A nanobody against a leucine-rich repeat protein

An arginine stood out on the strands of this binding site, a positive charge on a surface otherwise made of acidic, neutral polar and hydrophobic side chains. It belonged to the target, a leucine-rich repeat protein from Streptococcus anginosus.

Target sequence, possibly a single domain: MPNIEVLGIGFTKIKDIRPLAQLKNLESLNLDYNEISDISALSNLSNLQAVSLEHNQLQDVSALAQKAHLTRLFLSNNPNLDINSLKTLALAELTVNESNIQNLNFLKNNPALTSITMSGNRLTSLAGIEAAKNLTSFTAA

Starting nanobody (VHH): QLQLVESGGGLVQAGGSMRLSCAASRNIRKFDVGWHRQAPGKQRELVAKIRFFQPIYADSVKGRFTISRDNTKNTVYLQMNSLKVEDTAVYYCAAERIATGELYWGQGTQVTVSS

Predicted structure:
Amino acid sequence: MPNIEVLGIGFTKIKDIRPLAQLKNLESLNLDYNEISDISALSNLSNLQAVSLEHNQLQDVSALAQKAHLTRLFLSNNPNLDINSLKTLALAELTVNESNIQNLNFLKNNPALTSITMSGNRLTSLAGIEAAKNLTSFTAA
Amino acid sequence: QLQLVESGGGLVQAGGSMRLSCAASRNIRKFDVGWHRQAPGKQRELVAKIRFFQPIYADSVKGRFTISRDNTKNTVYLQMNSLKVEDTAVYYCAAERIATGELYWGQGTQVTVSS
Repeated sequence: MPNIEVLGIGFTKIKDIRPLAQLKNLESLNLDYNEISDISALSNLSNLQAVSLEHNQLQDVSALAQKAHLTRLFLSNNPNLDINSLKTLALAELTVNESNIQNLNFLKNNPALTSITMSGNRLTSLAGIEAAKNLTSFTAA
Repeated sequence: QLQLVESGGGLVQAGGSMRLSCAASRNIRKFDVGWHRQAPGKQRELVAKIRFFQPIYADSVKGRFTISRDNTKNTVYLQMNSLKVEDTAVYYCAAERIATGELYWGQGTQVTVSS
């Protein structure tokens, strides 16, 4: 199945996604509701456009960095997420609810962002929102 | 451009079943697909969707409704069982391009559940 462009595997106990590194044509990937913490297998999947990893155990998401086509990312419910490890070129839409994010410092590392949903985090200030020069929608409740 | 045309609506007695169909004008493999509804005087609400091939249901229909899709026929289905008067609404097919979030709507089909 090396021609797979869209893949969804959710609501399992998967931890090891190393086999996905072979699926070079992946454009859209949903791995919600698993037990994933290590996503280094995604590092060389250069065609990814939309990725969902909600309800996992992510910390380091640097494997998603610098992807020229990644425009939509869903990371909600990763309580130990290091959002500052996210440094993208093309990401426009980010959803990252319920992930214990405390500040907006990550915005300067993600200049293409136009839409952010980050409800249920730990923000105490909007300091740093000025770095998001393309932002047209911001939701945090 | 994507066109969505719903069918299968109509009148049904409470406790009955009905299946809605939504024909898409082109391949929908790269789309999330779903059904929304709008009852008189209420806001449009999500009923069910297939998000990255994972079905998601509103609490009010969970266990009673089943969403499915047939990508070879470019068609989306909603099987509605154990219908209640509260399910009376216009039902809309929706498709969202996964990569961009661009959203397309059908014209809607009326479902009326009588007691």

Every structure and outcome here came from predicting and scoring complexes, not from measurement. Residues are numbered sequentially along each chain, not by an antibody scheme.

At the start, the binder used all three of its binding loops, or CDRs. In CDR1, Lys30 formed salt bridges with target Glu5 and Glu27. In CDR2, Arg51 paired with target Asp32, while Phe52 and Phe53 lay against the strands. In CDR3, Glu96 paired with that distinctive target arginine, Arg72. Each mutant was made from the template, meaning the best design so far, and compared with it.

1. K30S, F53Y and R97K together scored far below the template. Binder Lys30 had paired with target Glu5 and Glu27, Phe53 had rested on target Val6, and Arg97 had grazed target Arg72. The mutant could not be placed reliably, leaving its contacts unknown. Losing a positive charge beside the glutamates was a plausible cost, but no edit was isolated.

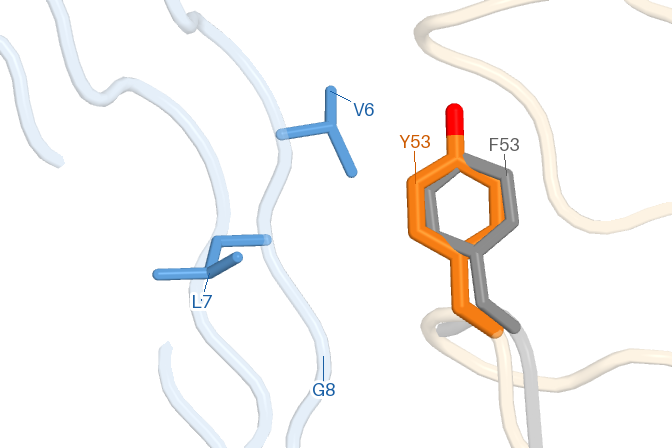
Binder edit F53Y with target Val6, Leu7 and Gly8, showing the old side chain in gray, the new one in orange and target residues in blue. The close-ups each come from a single predicted structure, whose polar contacts are dashed; the text counts only contacts that most of the models share.

2. With K30H, E96Q and A99D, predicted binding was much weaker, and no dependable pose emerged. Mostly uncharged histidine and neutral glutamine were unlikely to preserve the salt bridges of binder Lys30 and Glu96. Aspartate also added charge where binder Ala99 had sat against target Gln49 and made a backbone hydrogen bond with Thr71.

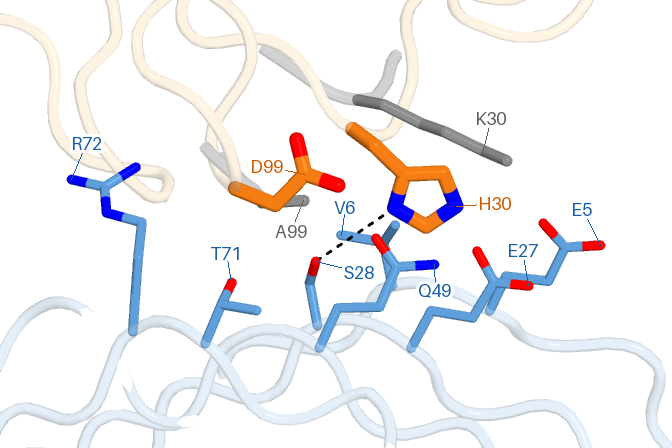
Binder edits K30H and A99D with target Glu5, Glu27, Gln49 and Thr71.

3. Q54L alone scored level with the template and was not kept. Binder Gln54 had only skimmed target Ile9, Gly10, Phe11 and Asn30, whereas the nonpolar leucine settled against Gly8, Ile9, Gly10 and Asn30. Closer packing brought no evident benefit in this background.

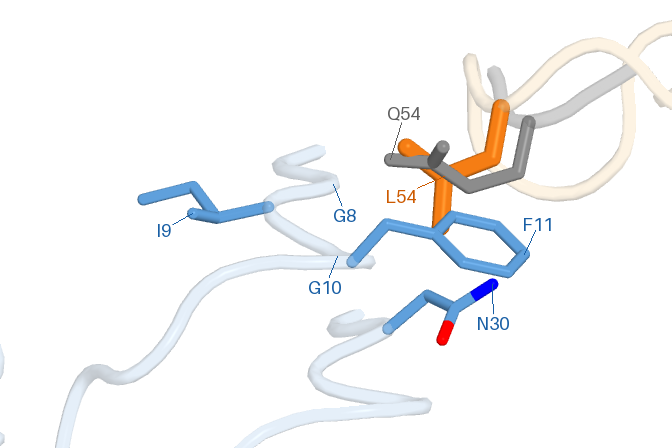
Binder edit Q54L with target Gly8, Ile9, Gly10, Phe11 and Asn30.

4. Combining K30H, R51W and G101D weakened predicted binding greatly. Besides pairing with target Asp32, binder Arg51 had hydrogen-bonded to target Asn30 and Ser52 and leaned on Phe74. Tryptophan could not supply its charge, and histidine probably compromised the CDR1 salt bridges. Binder Gly101 had scarcely met target Arg72. With the mutant's pose uncertain, these explanations remained inferences.

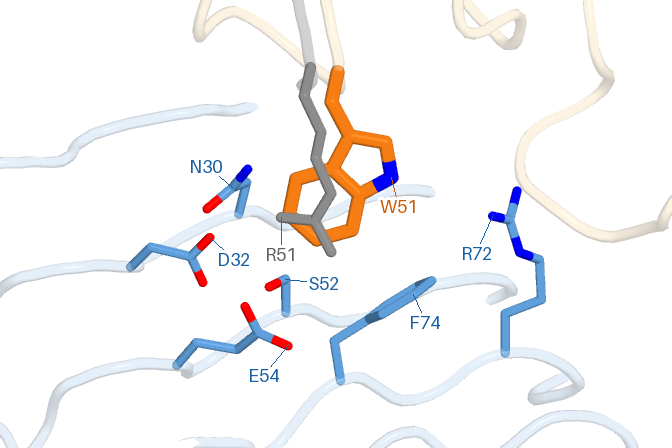
Binder edit R51W with target Asn30, Asp32, Ser52 and Phe74.

5. The mutant carrying R29Y, K30N and F52W scored below the template and had no trustworthy pose. Binder Arg29 had merely brushed target Val6, but Lys30 had made salt bridges, and Phe52 had fitted against target Ser28, Leu29, Asn30 and Ala50. Either the lost charges or the bulkier ring might have been responsible.

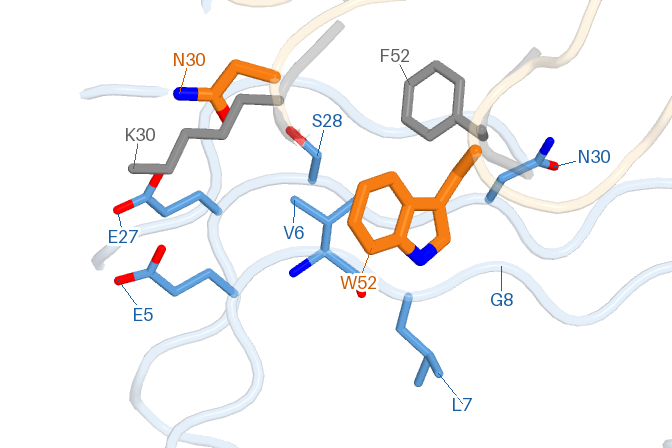
Binder edits F52W and K30N, overlaid on the template's pose, with target Glu5, Glu27, Ser28 and Asn30.

6. Predicted binding was far weaker after R51I, F52Y and E96Q. The edits removed the binder's charged partners for target Asp32 and Arg72 and added a hydroxyl to the ring lying on the strands. Lost charge pairing seemed a likely cause, although the modelled complex was too uncertain to confirm it.

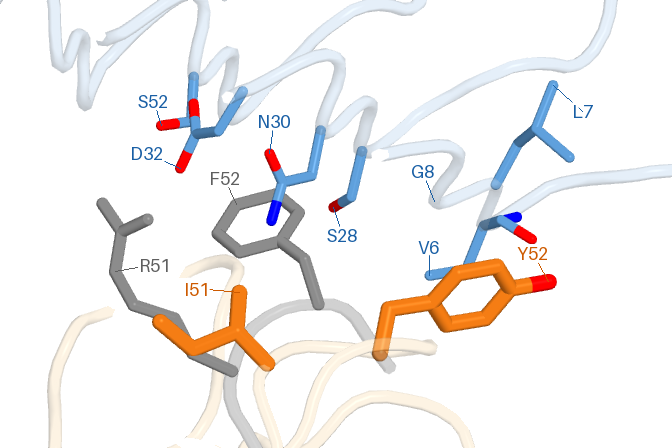
Binder edits F52Y and R51I, overlaid on the template's pose, with target Ser28, Asn30, Asp32 and Ser52.

7. R29K, F53G and Q54L together scored above the template. Binder Lys29 formed a salt bridge with target Glu5, where arginine had only brushed Val6, and Leu54 packed against target Ile9, Gly10 and Asn30. Gly53 gave up most of the contact with target Val6, yet neighbouring Phe52 gained a backbone-to-backbone hydrogen bond with target Gly8 and packing against Val51 and Phe74. Removing one ring may have let the other settle, though the credit could not be divided. This mutant became the template.

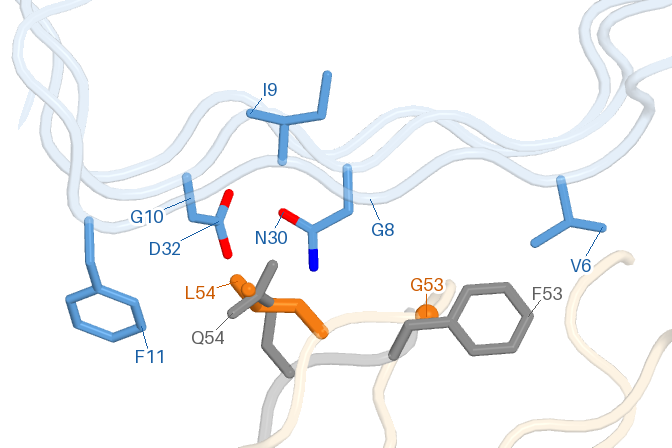
Binder edits Q54L and F53G with target Val6, Gly8, Ile9, Gly10 and Asn30.

8. K29R, G53F and L54M made predicted binding weaker. Binder position 29 lost its salt bridge, Phe53 covered target Val6, Leu7 and Gly8, and Met54 lay against target Gly10, Phe11 and Asp32. Meanwhile, binder Phe52 lost its newly gained contacts. This fitted the idea that a large side chain at 53 made its own contacts at its neighbour's expense, without proving it.

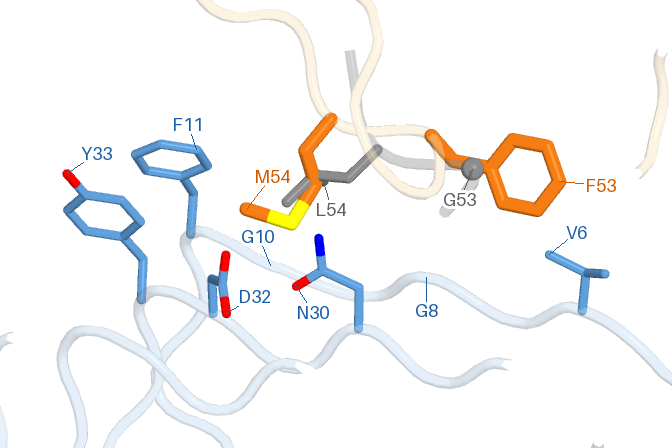
Binder edits L54M and G53F with target Val6, Gly8, Gly10, Phe11 and Asp32.

9. A99S left predicted binding essentially unchanged, and the template stayed. Like alanine, binder Ser99 touched target Gln49 and made a backbone hydrogen bond with Thr71, suggesting that either small side chain fitted. Added packing between binder Phe52 and target Ser52 made no apparent difference.

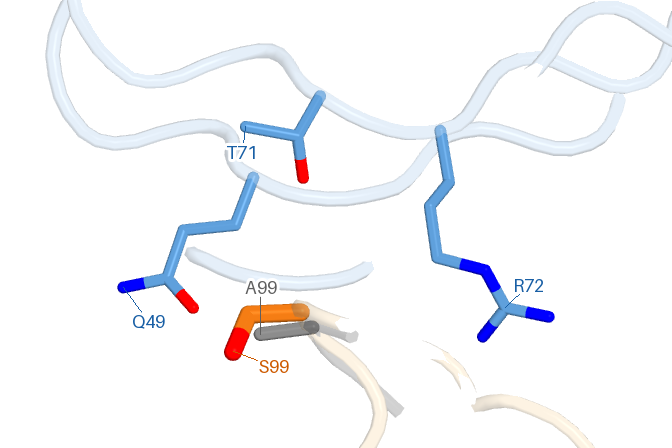
Binder edit A99S with target Gln49, Thr71 and Arg72.

10. With F52T, I98E and T100D, the mutant scored far below the template and found no convincing placement. Threonine probably could not cover the surface that binder Phe52 had occupied. Glutamate put a charge where binder Ile98 had packed against target Val6 and Ser28, and aspartate added another where Thr100 had grazed target Arg72 and Glu93. Extra acids may have suited this already acidic site poorly.

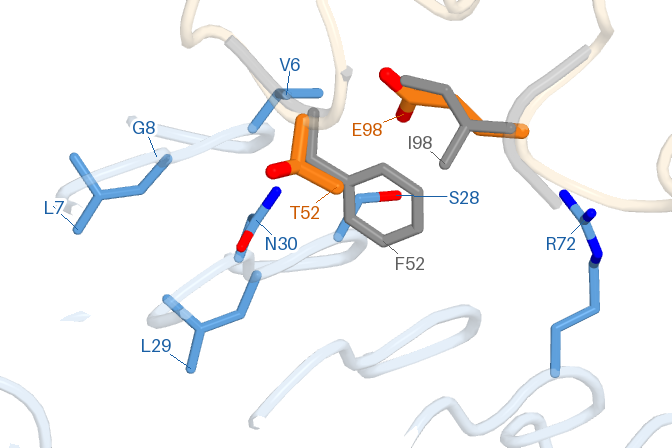
Binder edits F52T and I98E, overlaid on the template's pose, with target Val6, Ser28, Asn30 and Arg72.

11. L54S by itself weakened predicted binding. Binder Leu54 had rested on target Ile9, Gly10 and Asn30, but serine hardly reached Gly10, and binder Phe52 lost its packing against target Val51 and Phe74. This isolated a preference for leucine over serine. Since glutamine had matched leucine in the starting background, reach may have mattered as much as hydrophobicity.

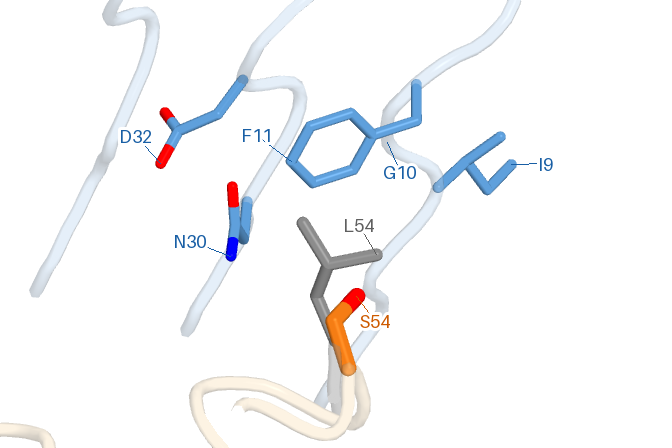
Binder edit L54S with target Ile9, Gly10, Phe11 and Asn30.

12. R51K, L54Q and G101F scored far below the template. Binder Lys51 kept the arginine's partners, adding a salt bridge with target Glu54 and packing against Phe74, while Phe101 lay on target Arg72 and Glu93. Against that, binder Gln54 packed only against target Asn30, and Ile98 lost target Val6. These mixed changes did not explain so large a drop.

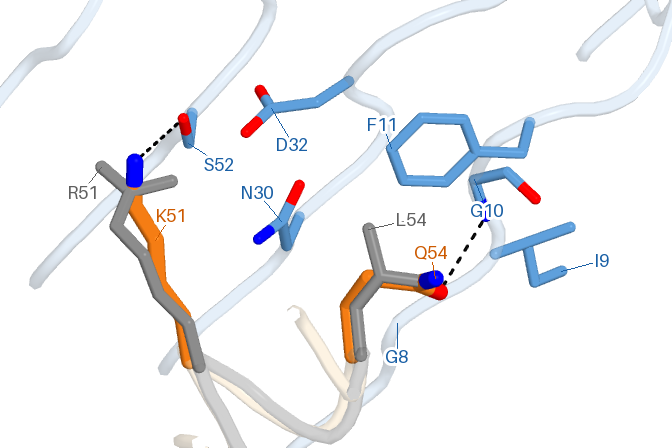
Binder edits R51K and L54Q with target Ile9, Gly10, Asn30, Asp32 and Ser52.

13. The single edit F52R gave weaker predicted binding. Binder Arg52 kept the backbone bond with target Gly8 and the packing against Ser28 and Asn30, but lost Leu29, Ala50, Val51 and Phe74. It also brought a positive charge close to target Arg72. Lost nonpolar contact and charge repulsion probably both contributed.

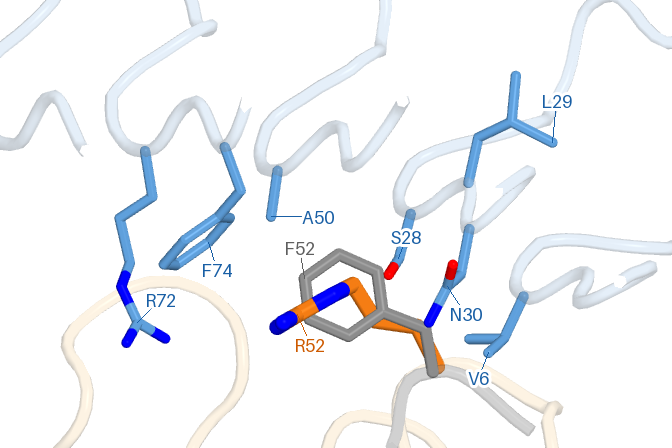
Binder edit F52R with target Ser28, Asn30, Ala50, Arg72 and Phe74.

14. After G53I, R97Y and G101S, predicted binding was much weaker and the pose unresolved. The replaced binder residues had made only glancing contacts, Gly53 with target Val6 and Gly8 and the others with target Arg72, so lost contacts explained little. Replacing glycines may have crowded the loops or restricted their backbone shapes.

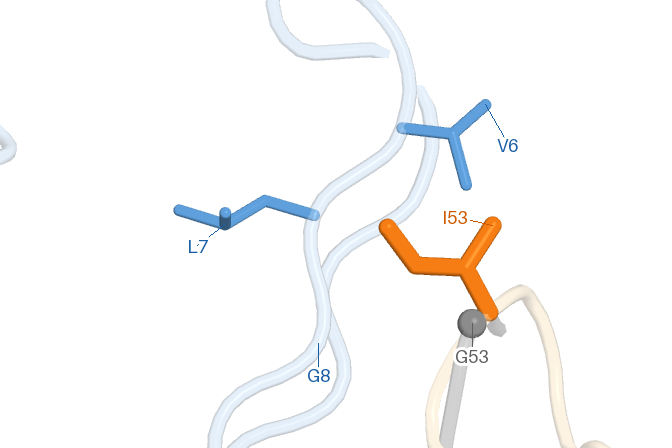
Binder edit G53I with target Val6, Leu7 and Gly8.

15. A mutant with R51L, L54K and R97K scored far below the template, with no reliable complex to inspect. Leucine could not reproduce binder Arg51's salt bridge with target Asp32, and lysine put a charge where Leu54 had covered target Ile9 and Gly10. Both seemed likelier causes than the conservative edit at the lightly engaged position 97.

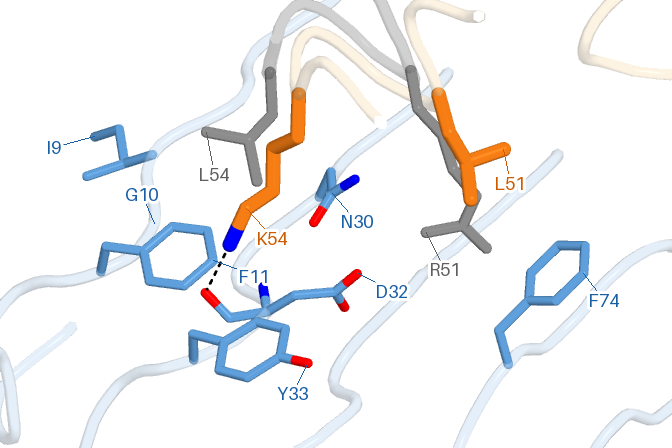
Binder edits L54K and R51L with target Ile9, Gly10, Asn30 and Asp32.

16. F52H, L54N and R97H left predicted binding far weaker, and the binder's placement was uncertain. Smaller, more polar residues replaced binder Phe52 and Leu54, which had together covered the target from Ile9 across to Phe74. Poorer packing was a reasonable inference, though losing the charge at binder position 97 could also have mattered.

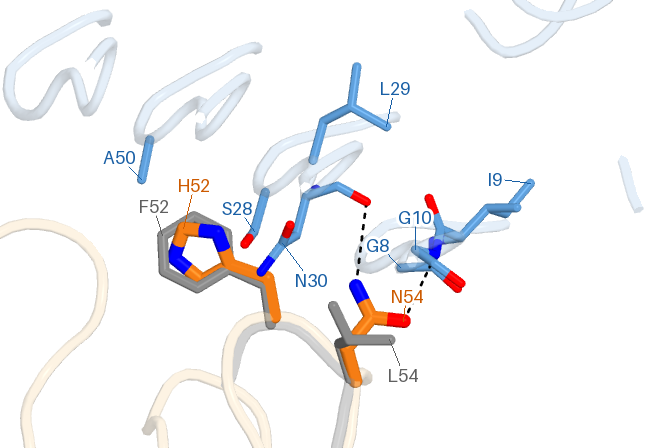
Binder edits F52H and L54N with target Gly8, Ile9, Ser28, Asn30 and Ala50.

17. D32N alone scored above the template and was carried forward. This CDR1 residue of the binder, distinct from target Asp32, made no consistent target contact before or after, so contacts did not explain the gain. Removing a negative charge may have eased the approach to an acidic surface or altered the loop's shape.

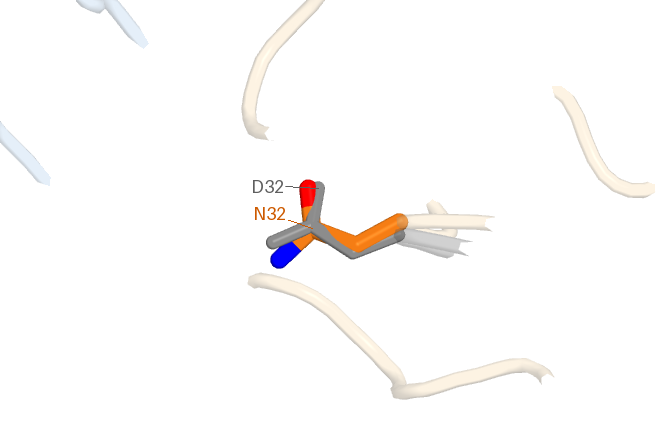
Binder edit D32N, with no target residue near enough to draw.

18. With I98W, A99S and L103T, predicted binding was much stronger, and all three edits were kept. Binder Trp98 retained the packing against target Val6 and Ser28 and the backbone hydrogen bond with Arg72, and also reached Glu27. Ser99 kept its bond with target Thr71 but lost Gln49, while position 103 still made no lasting contact. Elsewhere, binder Arg97 gained a backbone hydrogen bond with target Arg72 and Leu54 gained packing at target Gly8 and Ile9, although Phe52 lost its Gly8 bond and Leu29 contact. The broad tryptophan ring was the likeliest contributor, since A99S had earlier been neutral, but I98W was never tested alone.

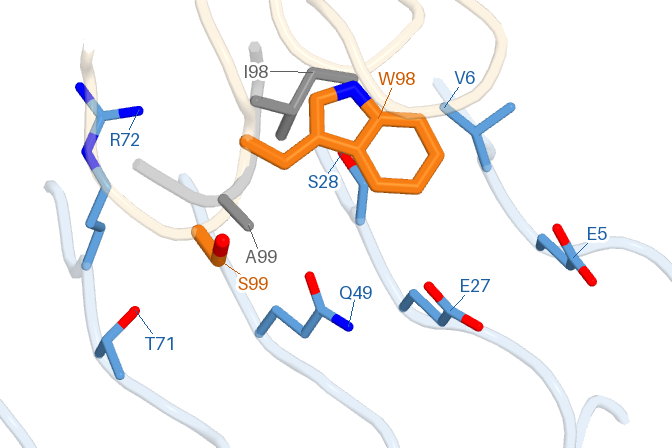
Binder edits I98W and A99S with target Val6, Glu27, Ser28, Thr71 and Arg72.

That mutant was the best design overall. It carried R29K, D32N, F53G, Q54L, I98W, A99S and L103T, scored far above the starting nanobody, and had a confidently predicted interface.

Final sequence: QLQLVESGGGLVQAGGSMRLSCAASRNIKKFNVGWHRQAPGKQRELVAKIRFGLPIYADSVKGRFTISRDNTKNTVYLQMNSLKVEDTAVYYCAAERWSTGETYWGQGTQVTVSS

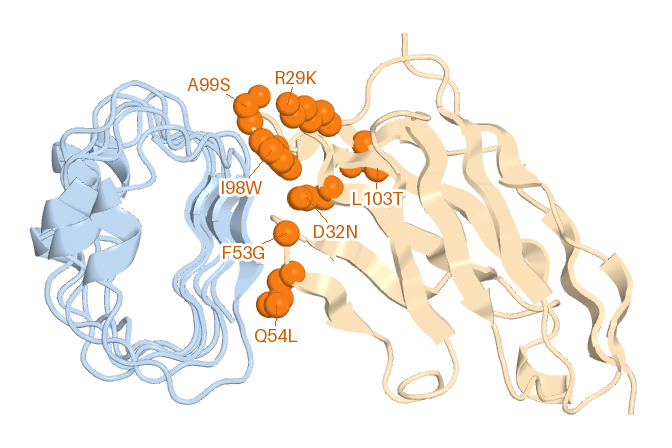
The whole final complex, with the target in pale blue, the binder in pale orange and side chains that differ from the start as orange spheres.

The predictions favored a binder that combined matched charges with broad nonpolar packing. Binder Lys29, Lys30 and Arg51 paired with target Glu5, Glu27 and Asp32, respectively, and Glu96 with target Arg72. Binder Phe52 rested on target Ala50 and Phe74, Leu54 covered target Gly8 through Phe11 and Asn30, and Trp98 spanned target Val6, Glu27 and Ser28. Backbone hydrogen bonds tied binder positions 97 to 99 to target Thr71 and Arg72, with alanine or serine acceptable at 99. Asparagine was preferred to aspartate at binder position 32, while glycine at 53 was favored only as part of a combination.

The clearest things the predictions argued against were arginine at binder position 52, close to target Arg72, and a short serine at 54. Combined edits also cautioned against removing the charges at binder positions 30, 51 and 96, restoring bulk at 53, or adding acids to CDR3. Extra contacts alone did not ensure stronger predicted binding, so each edit was best judged together with its effect on its neighbours.